# A nanobody against small nuclear ribonucleoprotein E

The target was eukaryotic small nuclear ribonucleoprotein E, with the sequence: MSSHKATGKKSMLPPINLIFKYLQQQSPVTIWLYEQTQSRIQGKIRGFDEFMNIVIDDAVEISTKDGSKEELGRILLKGDNITLISSLDV

The starting nanobody, numbered sequentially along its chain, was: DVQLVESGGGSVQAGGSLRLSCAASGKTISTLTMGWFRQAPGKEREGVAAGKSSLGILYYADSVKGRFTVSLDNAENTVYLQMNSLKPEDTALYYCAASSSRFFYLLEEEKFDYWGQGTQVTVSS

Structure prediction before any mutation:
């Protein structure tokens, strides 16, 4: 069935418990942003709030086209812009 | 303007239990991250546990997980640290601390703005 409640582009915020798990594990995560498909953010979750805004340390922007990287340092990602958070996979 | 007063410290044999209390004033603990830190003689102060009731989160250092429990009592504006199965290496001066940051960070000492005076816990073998 196509037309689900949200038609595709709406962000899907991860549960607080998943963000907390990544924070506790100190493991790198990959973060996909709403309407930005040519790159992704990788880094370590440093902190978060009740609105799912996330402080990321050692943040790197990685091109999905060629894998090129730009180091961003510490950034704040607004929860409204986050589509997906996953552990950094091989 | 936040005041924290610890109590409940004392001496106990290994395997025993103690319950620490930290009474807060100046702000409600529901707006804070409440944490417990400890400093053993000759060591750096380390984080033990933290809680942020607005997020429903409790966090524990690996060395105390399963043995210590944090609870927050918003009605009494008090946070507790229940310490069970105590070991000699738990001997330390225990501090209550609070952060007014809206973000939950792990047990990062520099993120905590308010500190109590500490209460001594001594665990004999």
């Amino acid at each position: 069935m196509s037309s689900h409640k949200a038609t595709g582009k709406k962000s899907m915020l991860p549960p607080i418990n998943l963000i907390f798990k990544y924070l506790q594990q100190q493991s790198p995560v990959t973060i996909w942003l709403y309407e930005q498909t040519q790159s992704r953010i990788q880094g370590k979750i440093r902190g978060f709030d009740e609105f799912m805004n996330i402080v990321i340390d050692d943040a790197v922007e990685i091109s999905t086209k060629d894998g090129s990287k730009e180091e961003l340092g510490r950034i704040l990602l607004k929860g409204d812009n986050i589509t997906l958070i996953s552990s950094l996979d091989v | 303007d936040v005041q924290l007063v610890e109590s409940g410290g004392g001496s106990v044999q290994a395997g025993g239990s103690l319950r620490l209390s930290c009474a807060a004033s100046g702000k409600t603990i529901s707006t804070l991250t409440m944490g417990w830190f400890r400093q053993a003689p000759g060591k750096e102060r380390e984080g033990v546990a933290a809680g942020k009731s607005s997020l429903g989160i409790l966090y524990y250092a690996d060395s105390v997980k399963g043995r210590f429990t944090v609870s927050l009592d918003n009605a009494e504006n008090t946070v507790y640290l229940q310490m069970n199965s105590l070991k000699p290496e738990d001997t330390a001066l225990y501090y209550c601390a609070a952060s007014s940051s809206r973000f939950f960070y792990l047990l990062e000492e520099e993120k905590f703005d308010y500190w109590g005076q500490g209460t001594q816990v001594t665990v004999s073998s």

All structures and binding changes reported here were predicted by computation rather than measured.

## CDR3 and the target's strands and helix

In round 1, the binder mutations Tyr59Asp+Phe103Ser+Tyr105Glu appeared to leave the modelled nanobody far worse at binding the target. Tyr59, in CDR2, had rested against the target's helical Phe20 and Gln24. In CDR3, Phe103 had covered target strand residues Phe48, Asp49, Asn53, Val55 and Leu76, while Tyr105 lay along target Arg46 and Gly47. The variant could not be placed reliably and was dropped. Exchanging aromatic rings for smaller polar groups probably removed much of the buried surface, although no single mutation could be blamed.

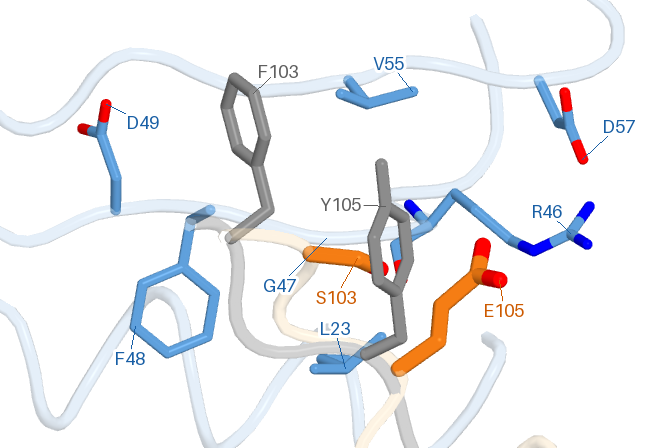
Phe103Ser+Tyr105Glu laid onto the earlier pose near target Arg46, Gly47, Phe48, Asp49 and Val55, with old side chains gray, new ones orange and target residues blue. In every panel, a dashed line is a polar contact in that particular model; the description keeps to bonds found in a majority of the models.

With Leu106Ile in round 2, the binder was predicted to bind far more loosely. The CDR3 leucine had met Leu23 and Gln24 on the target's helix, whereas the isoleucine variant had no dependable bound arrangement. Isoleucine is equally large but branches at the β-carbon, next to the backbone, which may have crowded the loop. The starting design was retained.

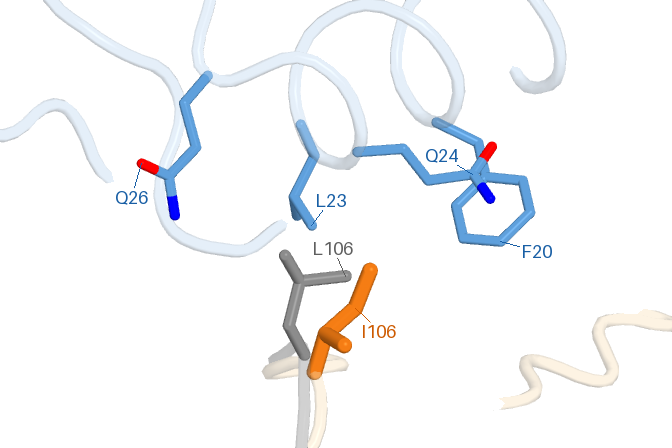
Leu106Ile beside target Phe20, Leu23, Gln24 and Gln26.

## CDR1 and CDR2 at the edge of the interface

For Leu32Tyr in round 3, the computed verdict was that binding held about steady. Neither side chain at this CDR1 position kept up a contact with the target, so the added ring and hydroxyl presumably had nothing to engage. The mutation was not kept.

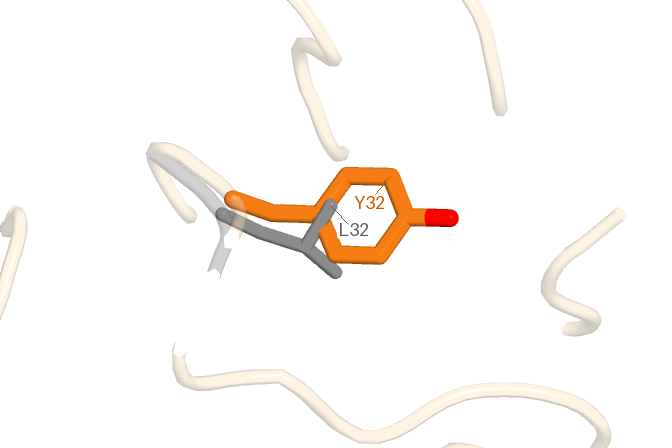
Leu32Tyr, with no target residue near enough to be drawn.

In silico, Gly56Pro in round 4 left affinity essentially unaltered. The CDR2 glycine had made no lasting contact, while the proline ring reached Ile16 on the target's helix. This added nonpolar contact brought no evident benefit by itself, and the starting sequence remained the best design so far.

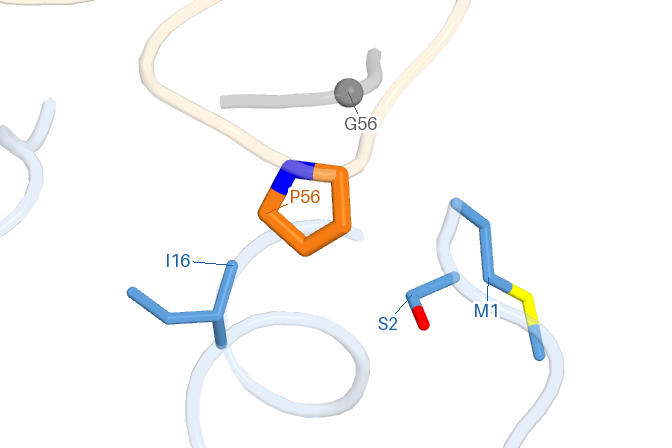
Gly56Pro near target Met1, Ser2 and Ile16.

## Along CDR3 and the adjoining CDR2 surface

Round 5 introduced Tyr105Ile, which in the model made the nanobody a much poorer binder. Tyrosine had lain against target Arg46 and Gly47, but with isoleucine no convincing complex emerged. A flat ring can lie along an arginine side chain and over the backbone exposed at a glycine, and a shorter, branched group probably could not do the same. Tyr105 stayed.

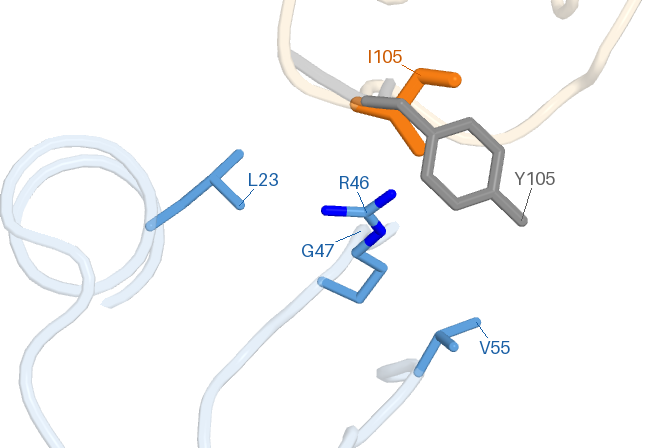
Tyr105Ile beside target Leu23, Arg46, Gly47 and Val55.

Carrying Leu107Pro in round 6, the binder was expected to bind more tightly, and this variant became the best design so far. Neither residue at this CDR3 position held a steady contact with the target, yet CDR2 rearranged. Binder Lys52 formed a salt bridge with Glu50 in a target loop, Ser54 settled against the same glutamate, and Leu58 met target Phe20. Meanwhile, binder Ile57 left target Phe20 and Phe48, and Tyr59 left Gln24. The effect was evidently indirect, perhaps because proline restricted the CDR3 backbone to a favorable shape.

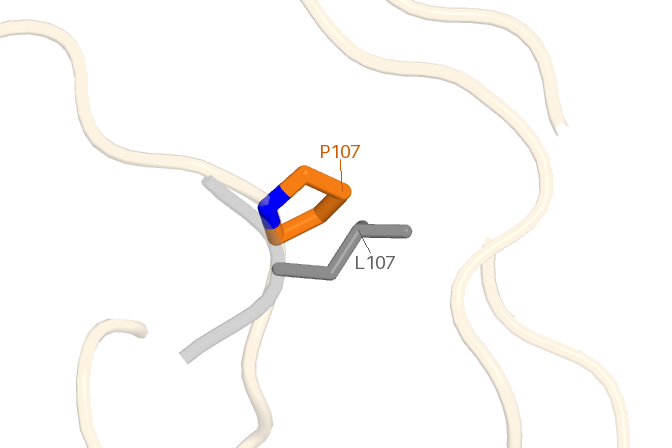
Leu107Pro, with no target residue within drawing range.

Round 7 combined Leu58Ile+Phe103Gly+Phe104Ile, and predicted binding worsened sharply. In the Pro107 design, binder Leu58 and Phe104 had both contacted target Phe20 and Phe48, with Phe104 also forming a backbone-to-backbone hydrogen bond to Phe48. Phe103 had covered the target patch around Val55 and Leu76. The variant had no trustworthy position on the target and was discarded. Losing the two adjacent rings was a plausible cause, but the mutations' contributions could not be separated here.

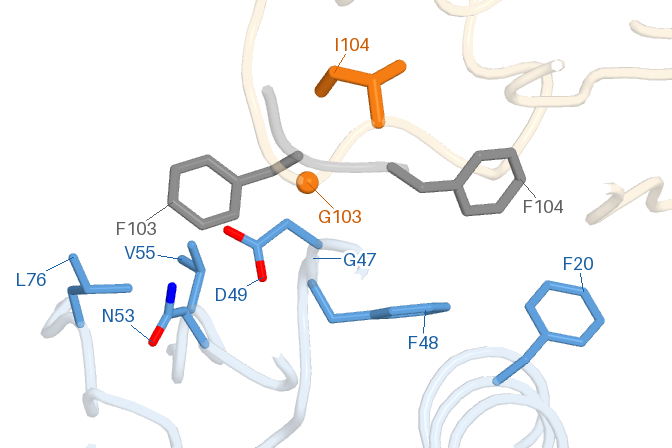
Phe103Gly+Phe104Ile laid onto the earlier pose near target Phe20, Phe48, Asp49, Asn53, Val55 and Leu76.

Round 8 tested Phe104Ile alone, which greatly lowered the computed affinity. Isoleucine preserved the contacts with target Phe20 and Phe48, as well as the backbone hydrogen bond. In CDR2, however, binder Ser54 parted from target Glu50 and Leu55 from Phe48. The smaller side chain may have filled the site less completely and given the neighboring loop less support. Phe104 was retained.

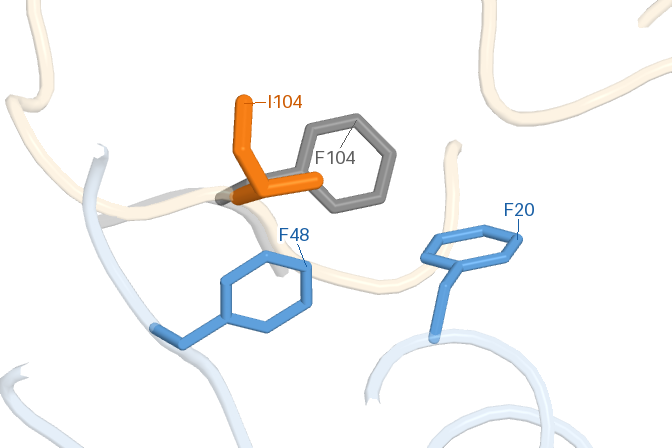
Phe104Ile beside target Phe20 and Phe48.

In round 9, Lys111Gly seemed to leave the modelled binder no better or worse. In the starting design, this CDR3 lysine had been close to the like charges of target Arg46 and Arg74. In the Pro107 design it no longer had a persistent contact, and glycine made none either, so there may have been little repulsion to relieve. The mutation was not carried forward.

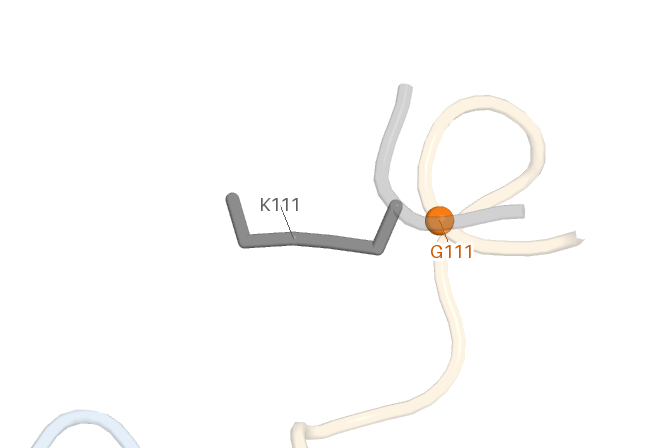
Lys111Gly, with no target residue close enough to appear.

## The surface around target Phe20 and Phe48

Once Leu58Lys was introduced in round 10, the binder was predicted to hold the target more tightly, and the variant became the best design so far. Leucine had rested on target Phe20 and Phe48, whereas lysine only grazed Phe20. Binder Ile57 returned to both rings, and Tyr59 regained target Gln24. In exchange, binder Lys52 and Ser54 lost their contacts with target Glu50, and Leu106 lost one with Phe20. Since lysine favors solvent, it may have yielded the hydrophobic patch to Ile57, which would suggest that the two neighbors had been competing for it.

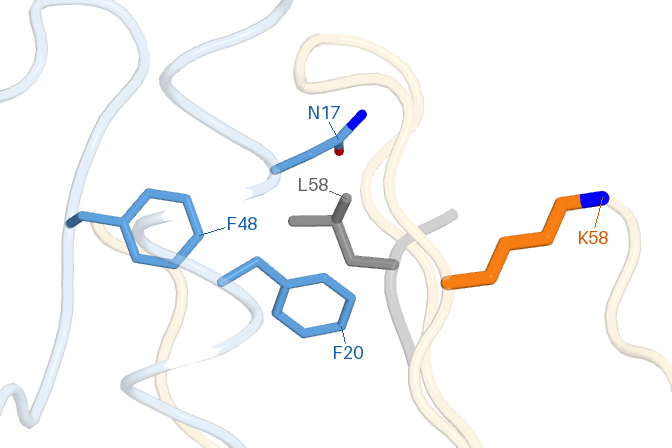
Leu58Lys near target Asn17, Phe20 and Phe48.

The modelled result for Phe104Leu in round 11 was much weaker binding. Leucine kept the contacts with target Phe20 and Phe48 and the backbone hydrogen bond, and binder Leu106 even gained a contact with target Gln24. These contacts did not explain the loss. Because leucine and isoleucine both fared poorly, the site probably required the size and flat aromatic face of phenylalanine, beyond simple hydrophobicity. The mutation was rejected.

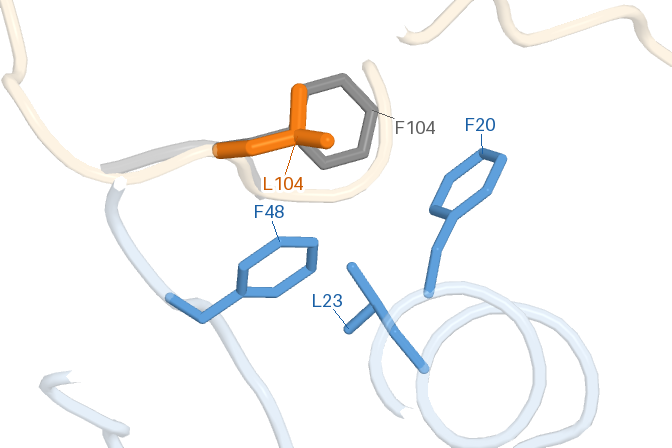
Phe104Leu beside target Phe20, Leu23 and Phe48.

In round 12, Leu55Tyr+Phe104Tyr+Leu106Arg reduced the calculated affinity by a wide margin. Binder Leu55 had lain against target Phe48, Asp49 and Glu50, Phe104 against Phe20 and Phe48, and Leu106 against Leu23 and Gln26. The model could not settle on a binding mode for the variant, which was dropped. Added hydroxyls and a charge could have been costly to bury against the nonpolar parts of this surface, but which mutation mattered most was unresolved.

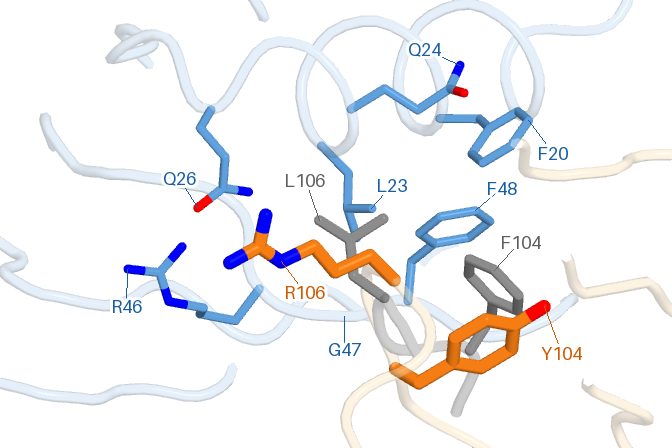
Phe104Tyr+Leu106Arg laid onto the earlier pose near target Phe20, Leu23, Gln24, Gln26, Arg46 and Phe48.

Tyr59Phe, in round 13, appeared in the model to make little difference to binding. Phenylalanine met target Phe20 and Gln24 just as tyrosine had, suggesting that the ring provided the contact and the hydroxyl was dispensable. The best design so far kept its tyrosine.

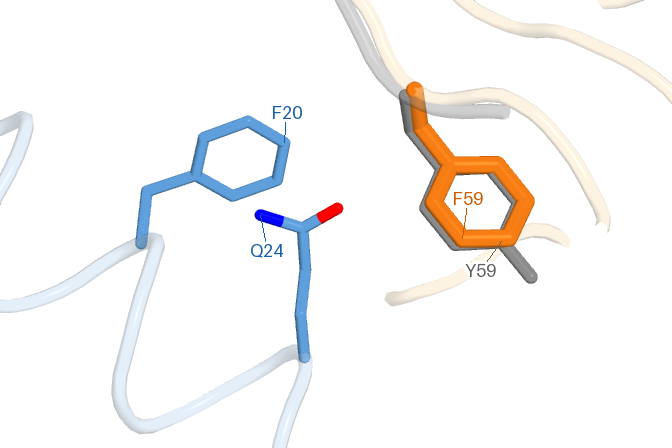
Tyr59Phe beside target Phe20 and Gln24.

With Tyr59Val+Phe104Val+Leu106Tyr in round 14, the binder was expected to bind far less tightly. The mutations replaced the binder rings that had flanked target Phe20 and enlarged the residue facing target Leu23 and Gln26. The resulting placement was too uncertain to assign new contacts. Phe104Val was a likely contributor, given the earlier aliphatic replacements, although it was not tested alone. None of these mutations was kept.

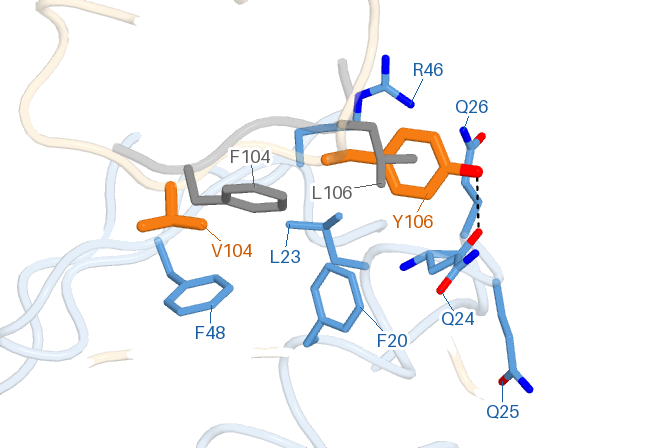
Phe104Val+Leu106Tyr near target Phe20, Leu23, Gln24, Gln26, Arg46 and Phe48.

For Phe104Thr in round 15, the prediction was a steep decline in binding. Unlike leucine and isoleucine, threonine did not even support a well-defined complex. Small and polar, it was presumably unable to cover target Phe20 and Phe48 as the ring had, and Phe104 again stayed.

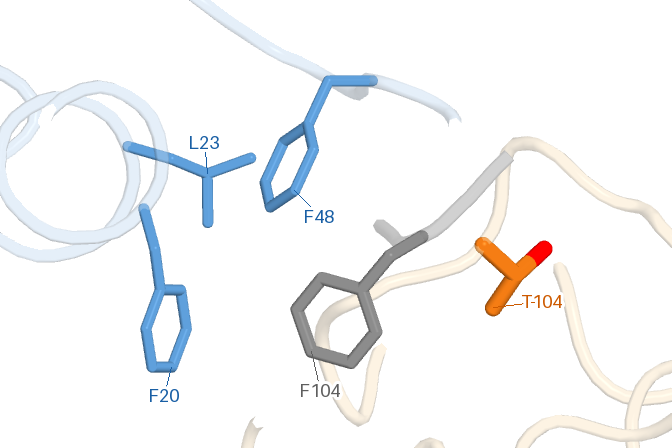
Phe104Thr laid onto the earlier pose beside target Phe20, Leu23 and Phe48.

## Binder position 106 and the surrounding loops

In silico, Leu106Tyr on its own in round 16 had no appreciable effect on affinity. Tyrosine maintained leucine's contacts with target Leu23 and Gln26, reached target Arg46, and formed a backbone-to-backbone hydrogen bond with it. Binder Tyr105, however, lost Arg46 and gained target Val55, so gains and losses may have cancelled. The mutation was not adopted, but its tolerance pointed to the valines as the likelier problem in round 14.

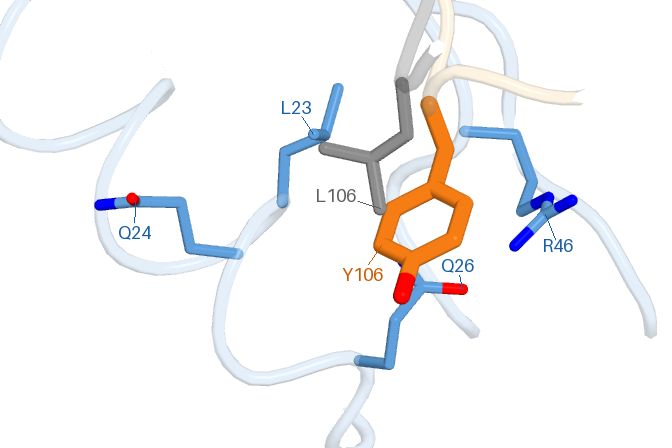
Leu106Tyr beside target Leu23, Gln24, Gln26 and Arg46.

In round 17, Thr33Val+Gly56Pro+Leu106Met left the modelled nanobody better at binding the target, and all were kept. CDR1 position 33 had no regular target contact before or after. Pro56 again reached target Ile16, and Met106 lay against target Leu23 and Gln24, where leucine had met Leu23 and Gln26. Binder Lys52 recovered its salt bridge with target Glu50, and Ser54 both touched and hydrogen-bonded to that residue, while Tyr59 lost target Gln24. Flexible methionine may have suited the helix, and proline may have steadied CDR2. No mutation could be credited individually, and Gly56Pro alone had been neutral in the starting design.

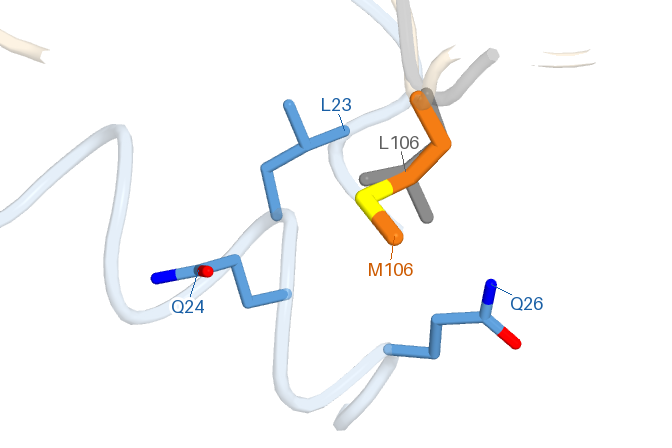
Leu106Met beside target Leu23, Gln24 and Gln26.

## What the target asked of a binder

The best design overall carried Thr33Val+Gly56Pro+Leu58Lys+Leu106Met+Leu107Pro. It was predicted to bind far better than the starting nanobody, with a confidently modelled interface.

Its sequence was: DVQLVESGGGSVQAGGSLRLSCAASGKTISTLVMGWFRQAPGKEREGVAAGKSSLPIKYYADSVKGRFTVSLDNAENTVYLQMNSLKPEDTALYYCAASSSRFFYMPEEEKFDYWGQGTQVTVSS

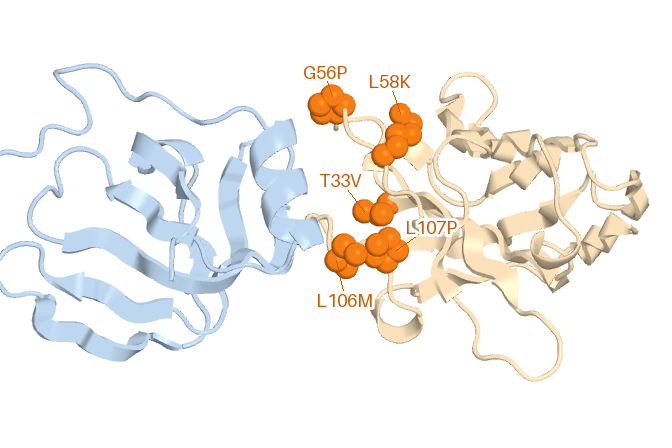
The final complex, with the target pale blue, the binder pale orange and side chains that differ from the start as orange spheres.

The predictions favored an aromatic CDR3 core laid across the target's strands. Binder Phe104 paired its backbone with target Phe48 and rested against it, and Tyr105 covered target Arg46 and Gly47. Phe103 spanned the target patch from Phe48 to Val55 and Leu76, although its importance was tested only in combinations. At binder position 106, facing target Leu23, side chains without β-branching were accommodated: leucine, tyrosine and, in the best design, methionine.

In CDR2, the models favored nonpolar residues at binder positions 55 to 57 against target Ile16, Phe20 and Phe48, lysine over leucine at 58, and either tyrosine or phenylalanine at 59. Proline at binder position 107 appeared to help without touching the target. The target's acidic residues found complementary partners, with binder Lys52 and Ser54 at Glu50 and Arg102 at Asp49, though these binder residues were never varied.

The predictions argued most clearly against aliphatic or small polar residues at binder position 104, isoleucine at 105 or 106, and removing several interface rings at once.